# Fitting a helical minibinder to a Variovorax GAF domain

The surface covered by this binder, on a GAF domain-containing protein from Variovorax, combines helices and loops. One helix presents leucine and valine among polar side chains, next to a short stretch of strand and a loop rich in small residues.

Target sequence: MPQTIEALLADQGAQAVLAYLNARVPHRYTGIYKIRSDLVTSLYLHDKQGELIPENIAVVPFEASICPFVLRDGWFRTDDSSVDERFATHPGRDYTISYHGVPLLNASGAVAGTLCHFNFTAVPLPDDEFELLHQAALSLQVKLADVLG

The binder has 68 residues and lays two helices against this surface.

Starting binder: NKKEEEIEKILEEIETLIEQMSYPIALAIKNLKSGKLTKQGLKVMIKQMKFVARRLGKAIEKLEEVLQ

Backbone model:
Amino acid sequence: MPQTIEALLADQGAQAVLAYLNARVPHRYTGIYKIRSDLVTSLYLHDKQGELIPENIAVVPFEASICPFVLRDGWFRTDDSSVDERFATHPGRDYTISYHGVPLLNASGAVAGTLCHFNFTAVPLPDDEFELLHQAALSLQVKLADVLG
Amino acid sequence: NKKEEEIEKILEEIETLIEQMSYPIALAIKNLKSGKLTKQGLKVMIKQMKFVARRLGKAIEKLEEVLQ
């Protein structure tokens, strides 16, 4: 049994960390996304149901993703985007319903990725699990600094 | 013994948190010296530092409780 996220990451890699985090929460997906100017691309993605990953969540237009909120606010969480006023004009309002995400810094100190749980129906995330996402992001951003660019 | 093992685990947690604090500080210093520090980047680094500081405080409290 891993003692820390850092031990799990060192022994088994980023995908194993996502599986560990995902197993703790009802969200279908837990992922690491890389941010580019017009696209947000999954680097690692865990599907609780183990199915083929749809292209529309593997690569997402930046303006249709949650990443603008993460860049602006330094993290972002919503249990239900469909009733969240912050999404009133957002193209993803009725699609990515539950999202809880934190930023990943690259080696240049820019926000170049996100670590997130998301789900196509409304689910909450307890505060201690959101804190665990932050903890995991601190370790993951160091490990992934080169691939985040 | 059991108490010593608990103290060791807490001290290792504190050591990890110090390393996690050091990373955003090092990035901020690097970017400041190179003229590349942005408001957005610093905002995130500050949030990360605040998060680690809160966890460090809780870890120190756990260490104090073991003395009880």

Every structure here is computed, and every outcome is inferred from those models rather than measured. Each variant is compared with its parent, the best design up to that point. Replacements are always in the binder, and target residues are identified as such.

## Helix 2 against the target helix

What does Q48D do in the middle of binder helix 2?

Prediction: The calculation disfavors it. Q48 rests against target L105 and L138 and hydrogen-bonds to target Q141, whereas the variant has no reliable placement. Aspartate is shorter and charged, so it probably reaches that partner poorly and is costly to bury beside leucines.

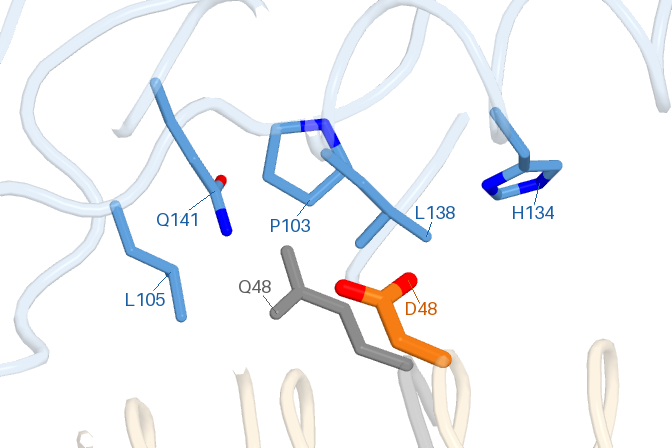
Q48D near target L105, L138 and Q141, with the old side chain gray, the new one orange and target residues blue. Here and below, any dashes link polar atoms that lie close in one sampled model; the description keeps to bonds found in a majority of the models.

How does Q20N/Y23Q/Q48H/R55G, spanning both helices, fare?

Prediction: This variant is disfavored. Besides the Q48 contacts, the parent has Q20 on target L138 and S139, Y23 on target Q141 and V142, and R55 on target Q135. The new arrangement is uncertain, and no single replacement can be blamed.

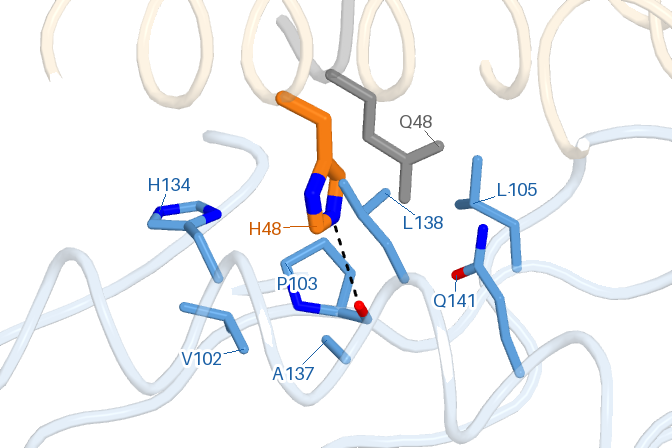
Q48H amid target P103, L105, H134, L138 and Q141.

What about Q40F/Q48G/F51I/R55G, all in helix 2?

Prediction: The set is disfavored, and the starting design remains the parent. There, Q40 touches target L71, and F51 lies across target E131, H134, Q135 and L138. The variant cannot be placed with confidence. Its glycines may both remove packing surface and loosen the helix.

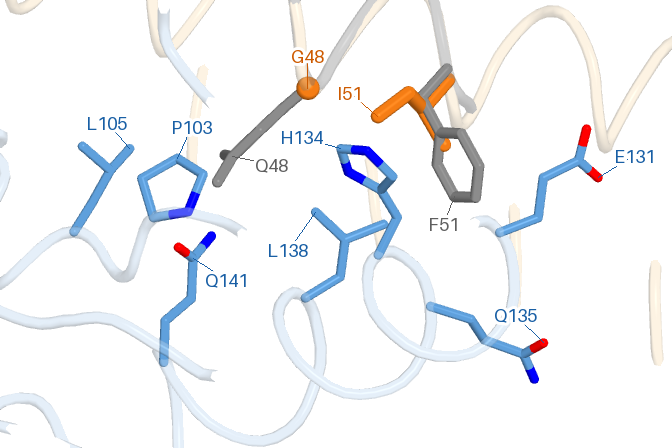
F51I and Q48G, overlaid on the parent's pose, near target L105, H134, L138 and Q141.

What happens with R55Q alone?

Prediction: It is favored by the calculation and becomes the parent. R55 packed against and hydrogen-bonded to target Q135, while Q55 only grazes target E131 and Q135. Binder E13, T16 and L17 now meet target P2, although K47 loses its bond to the target D73 backbone and Q48 leaves target L105. The benefit may come from a shift that engages helix 1.

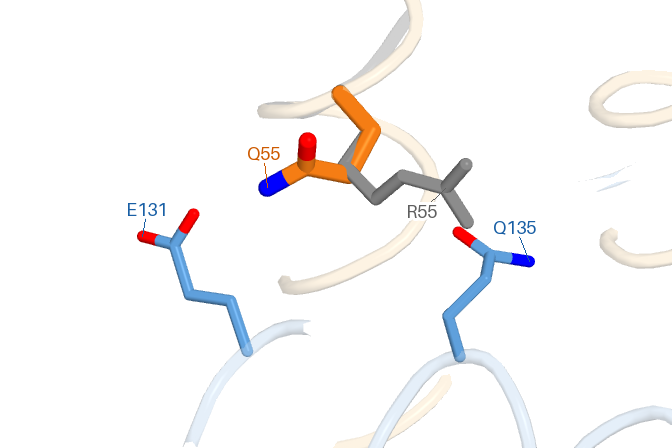
R55Q beside target E131 and Q135.

## Helix 1 and the target's N-terminus

How does E12K/T16I/K30D/M45I compare?

Prediction: The calculation disfavors the combination. I16 extends threonine's contact with target P2 to Q3 and E6, and K12 brushes target Q3. However, D30 gives up a faint touch on target A107, and I45 only skims target L105 and G109, where methionine sat against G109. Binder Q20 also loses a hydrogen bond to target E6. These mixed changes single out no cause.

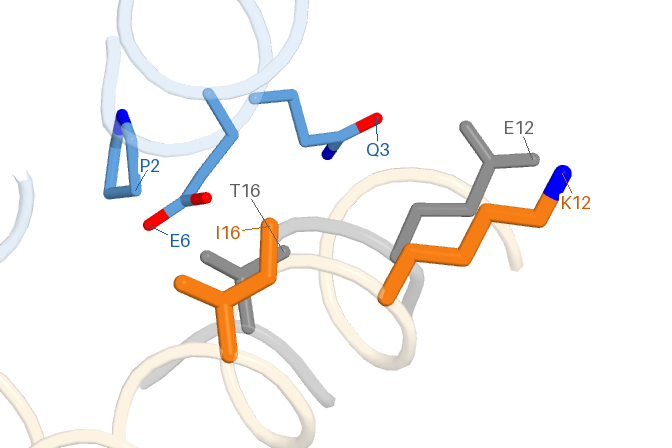
T16I and E12K with target P2, Q3 and E6.

And the pair T16I/V52I?

Prediction: This pair is favored, and both replacements carry forward. I16 covers target Q3 as well as P2, while I52, on helix 2, settles against target L138, which valine hardly reached. Binder Q48 regains target L105. Larger nonpolar side chains plausibly fill gaps, though neither earns the credit alone.

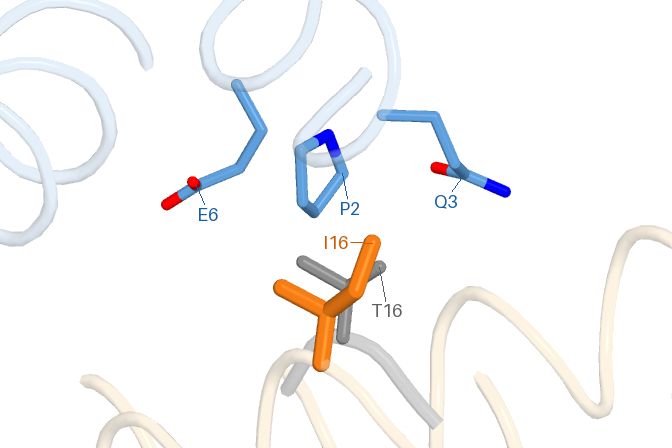
T16I against target P2, Q3 and E6.

## Around the target loop

What follows from L27M/N31L/K47Q/F51A?

Prediction: The variant is strongly disfavored. In the parent, L27 meets target L105 and G109, N31 bonds to the target S108 backbone, and K47 lies along target D73, G74 and W75. Alanine also removes the broad F51 ring. No dependable pose emerges, perhaps because several patches change at once.

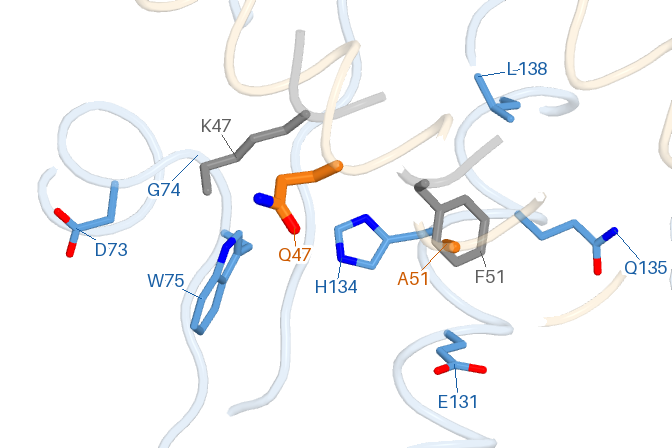
K47Q and F51A with target D73, G74, W75, H134 and L138.

What if P24L replaces the proline within helix 1?

Prediction: The calculation disfavors it heavily. Leucine usually suits a helix better than proline, yet the binder's position becomes uncertain. P24 has no persistent target contact, so lost contacts do not explain this.

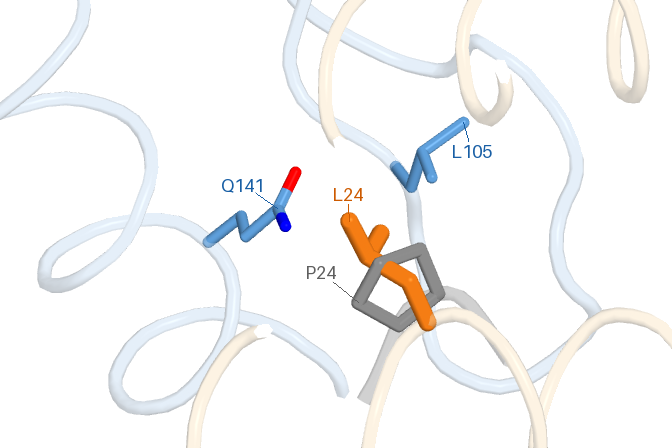
P24L, superimposed on the parent's pose, near target L105 and Q141.

How does N31G fare, farther along that helix?

Prediction: It too is strongly disfavored, with no trustworthy placement. Glycine cannot supply asparagine's side-chain hydrogen bond to the target S108 backbone, and it adds flexibility. Either might matter in this particular parent.

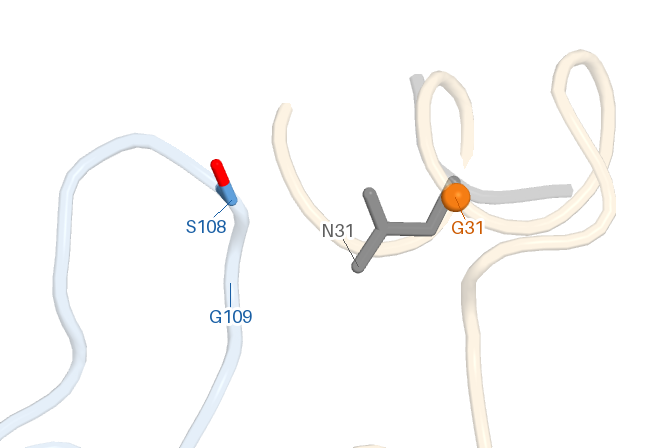
N31G, laid over the parent's pose, beside target S108 and G109.

## The edges of the interface

What does an aromatic ring do in I16Y?

Prediction: Tyrosine is disfavored. It trades isoleucine's packing with target P2 and Q3 for contact with target E6 and hydrogen bonds to target E6 and S139. Meanwhile, binder Q20 loses its own bond to S139, and E13 leaves target P2. The new bonds may come at the expense of more useful contacts.

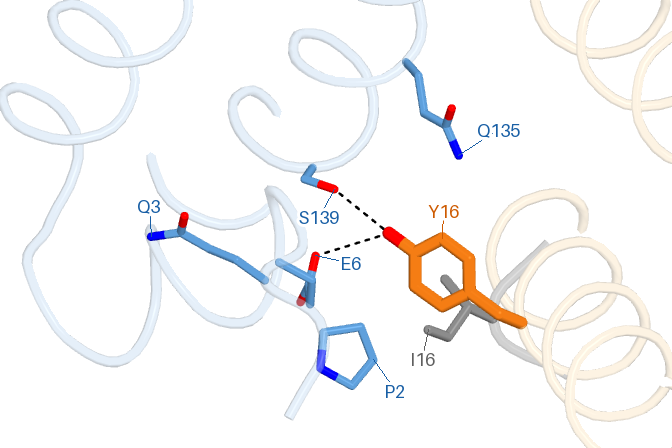
I16Y among target P2, Q3, E6, Q135 and S139.

Where does K9E/G41N lead?

Prediction: The calculation favors it, making it the new parent. Position 9 keeps its backbone hydrogen bond to target Q3 despite the charge reversal. On helix 2, N41 rests on target A110, where glycine only grazed target G109. Binder Q40 gains a bond to the target L71 backbone, although K30 and K47 lose contacts. A closer fit to the loop may help, but the two replacements are not separated.

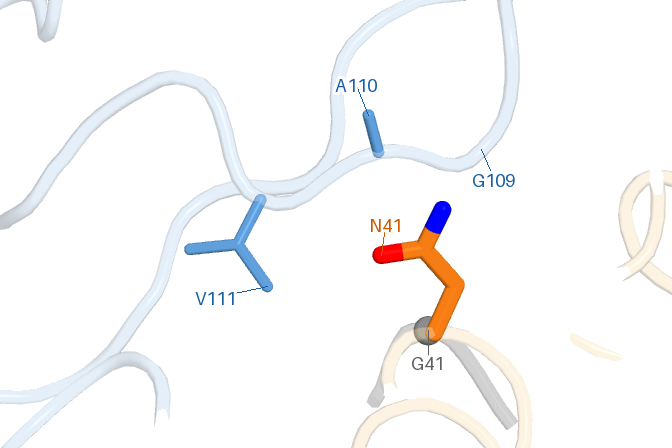
G41N beside target G109, A110 and V111.

## Between the target's loop and helix

What does M45I do by itself?

Prediction: It is disfavored by a wide margin. Methionine's packing against target G109 gives way to glancing contact with target L105 and G109, and binder V44 loses target P103. With these neighbors, a branched side chain may lack the reach of flexible methionine.

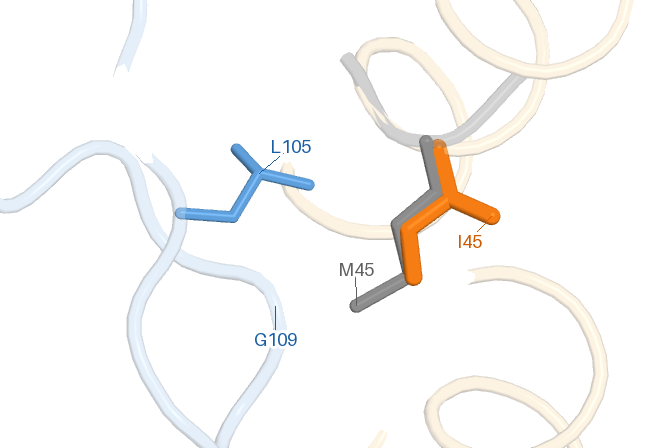
M45I near target L105 and G109.

And Y23S, on helix 1?

Prediction: The calculation disfavors serine. Tyrosine leans on target Q141 and V142, whereas serine makes no lasting contact, and binder L27 also loses target L105. The small side chain probably leaves this patch uncovered.

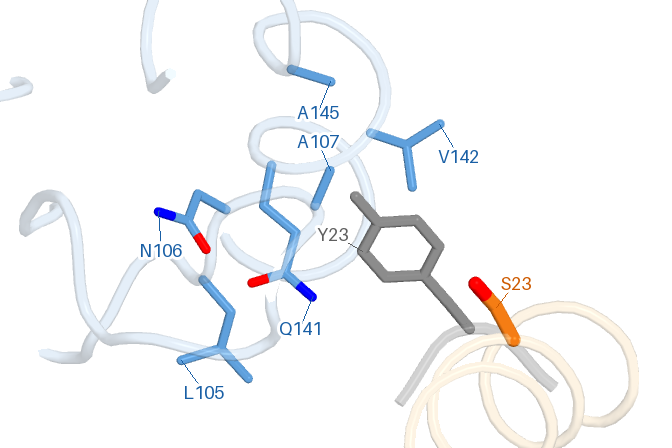
Y23S with target L105, Q141, V142 and A145.

What happens when E6K/P24L/N31G/M45I come together?

Prediction: The combination is favored and carries forward, although three of its replacements were strongly disfavored alone. Binder position 6 has no steady contact before or after. L24 lightly touches target L105 and Q141, G31 loses the bond to target S108, and I45 skims target L105 and G109. Binder F51 gains target Q135, while Y23 loses target Q141.

These contacts do not explain the result. The helices may settle differently with the replacements combined, and the parent has also changed since P24L and N31G were tried singly.

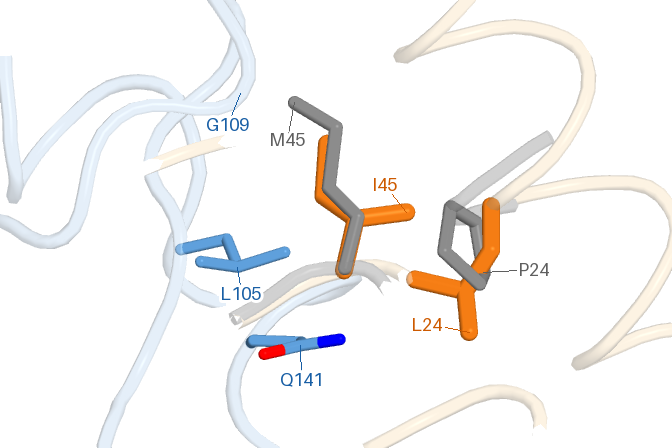
M45I and P24L around target L105, G109 and Q141.

## The leucine patch and the rim

How does Q20V/Q40I/N41H/I52V fare?

Prediction: The calculation strongly disfavors it. V20 still touches target L138 but loses glutamine's hydrogen bonds to target Q135 and S139. I40 packs against target L71 instead of bonding to its backbone, and V52 scarcely reaches L138. H41 adds packing and a bond to the backbone at target V111, apparently too little to compensate.

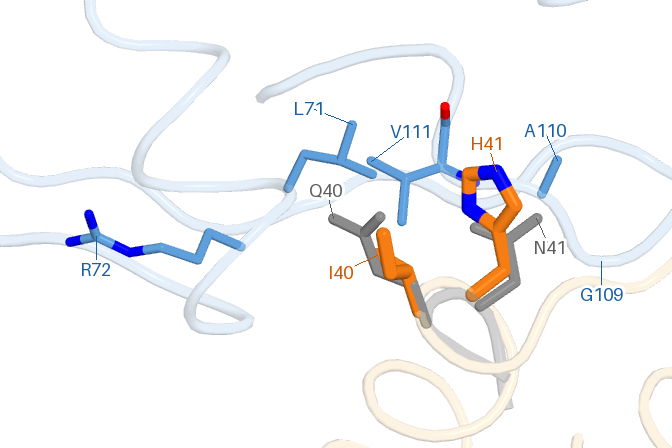
N41H and Q40I with target L71, R72, A110 and V111.

What does reversing a charge with K30D do?

Prediction: The calculation is essentially indifferent, and the parent stays. Lysine only brushes target A107, aspartate has no steady contact, and binder N41 picks up target G109. Position 30 seems to contribute little in this parent.

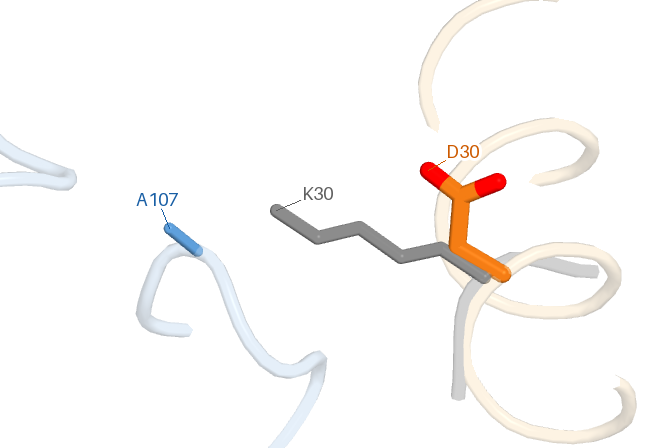
K30D beside target A107.

## What this surface asks of a binder

The best design overall carries E6K/K9E/T16I/P24L/N31G/G41N/M45I/V52I/R55Q. The calculation strongly favors it over the start and models its interface with confidence.

Final binder: NKKEEKIEEILEEIEILIEQMSYLIALAIKGLKSGKLTKQNLKVIIKQMKFIARQLGKAIEKLEEVLQ

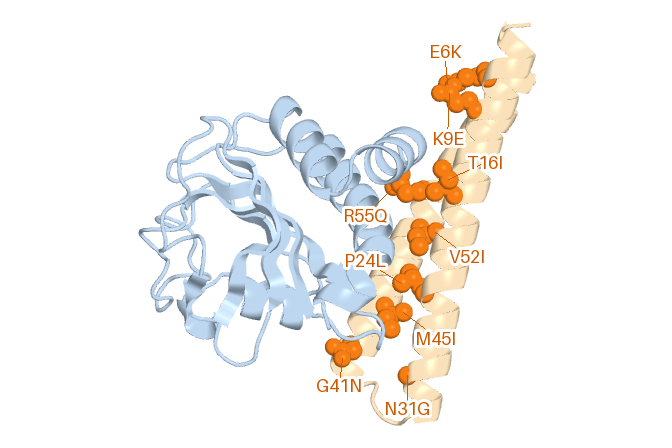
The final complex, with the target pale blue, the binder pale orange and side chains that differ from the start as orange spheres.

The predictions favor nonpolar coverage of the target helix, with aromatic F51 and aliphatic I52 around target L138 and a large ring at 23 over target V142. Glutamines combine packing with hydrogen bonds: Q48 reaches target Q141, and Q20 reaches target Q135 and S139. Nonpolar L27 and V44 cover the strand and loop beside N41, while Q40 and K47 bond to target backbone and K58 pairs with target E131. Many of these roles rest on modelled contacts or grouped replacements.

Single replacements give firmer guidance: the predictions favor isoleucine over tyrosine at 16 and glutamine over arginine at 55, and they argue against aspartate at 48 or serine at 23. Positions 24, 31 and 45 are best judged in context, since replacements disfavored individually can belong to a favored combination.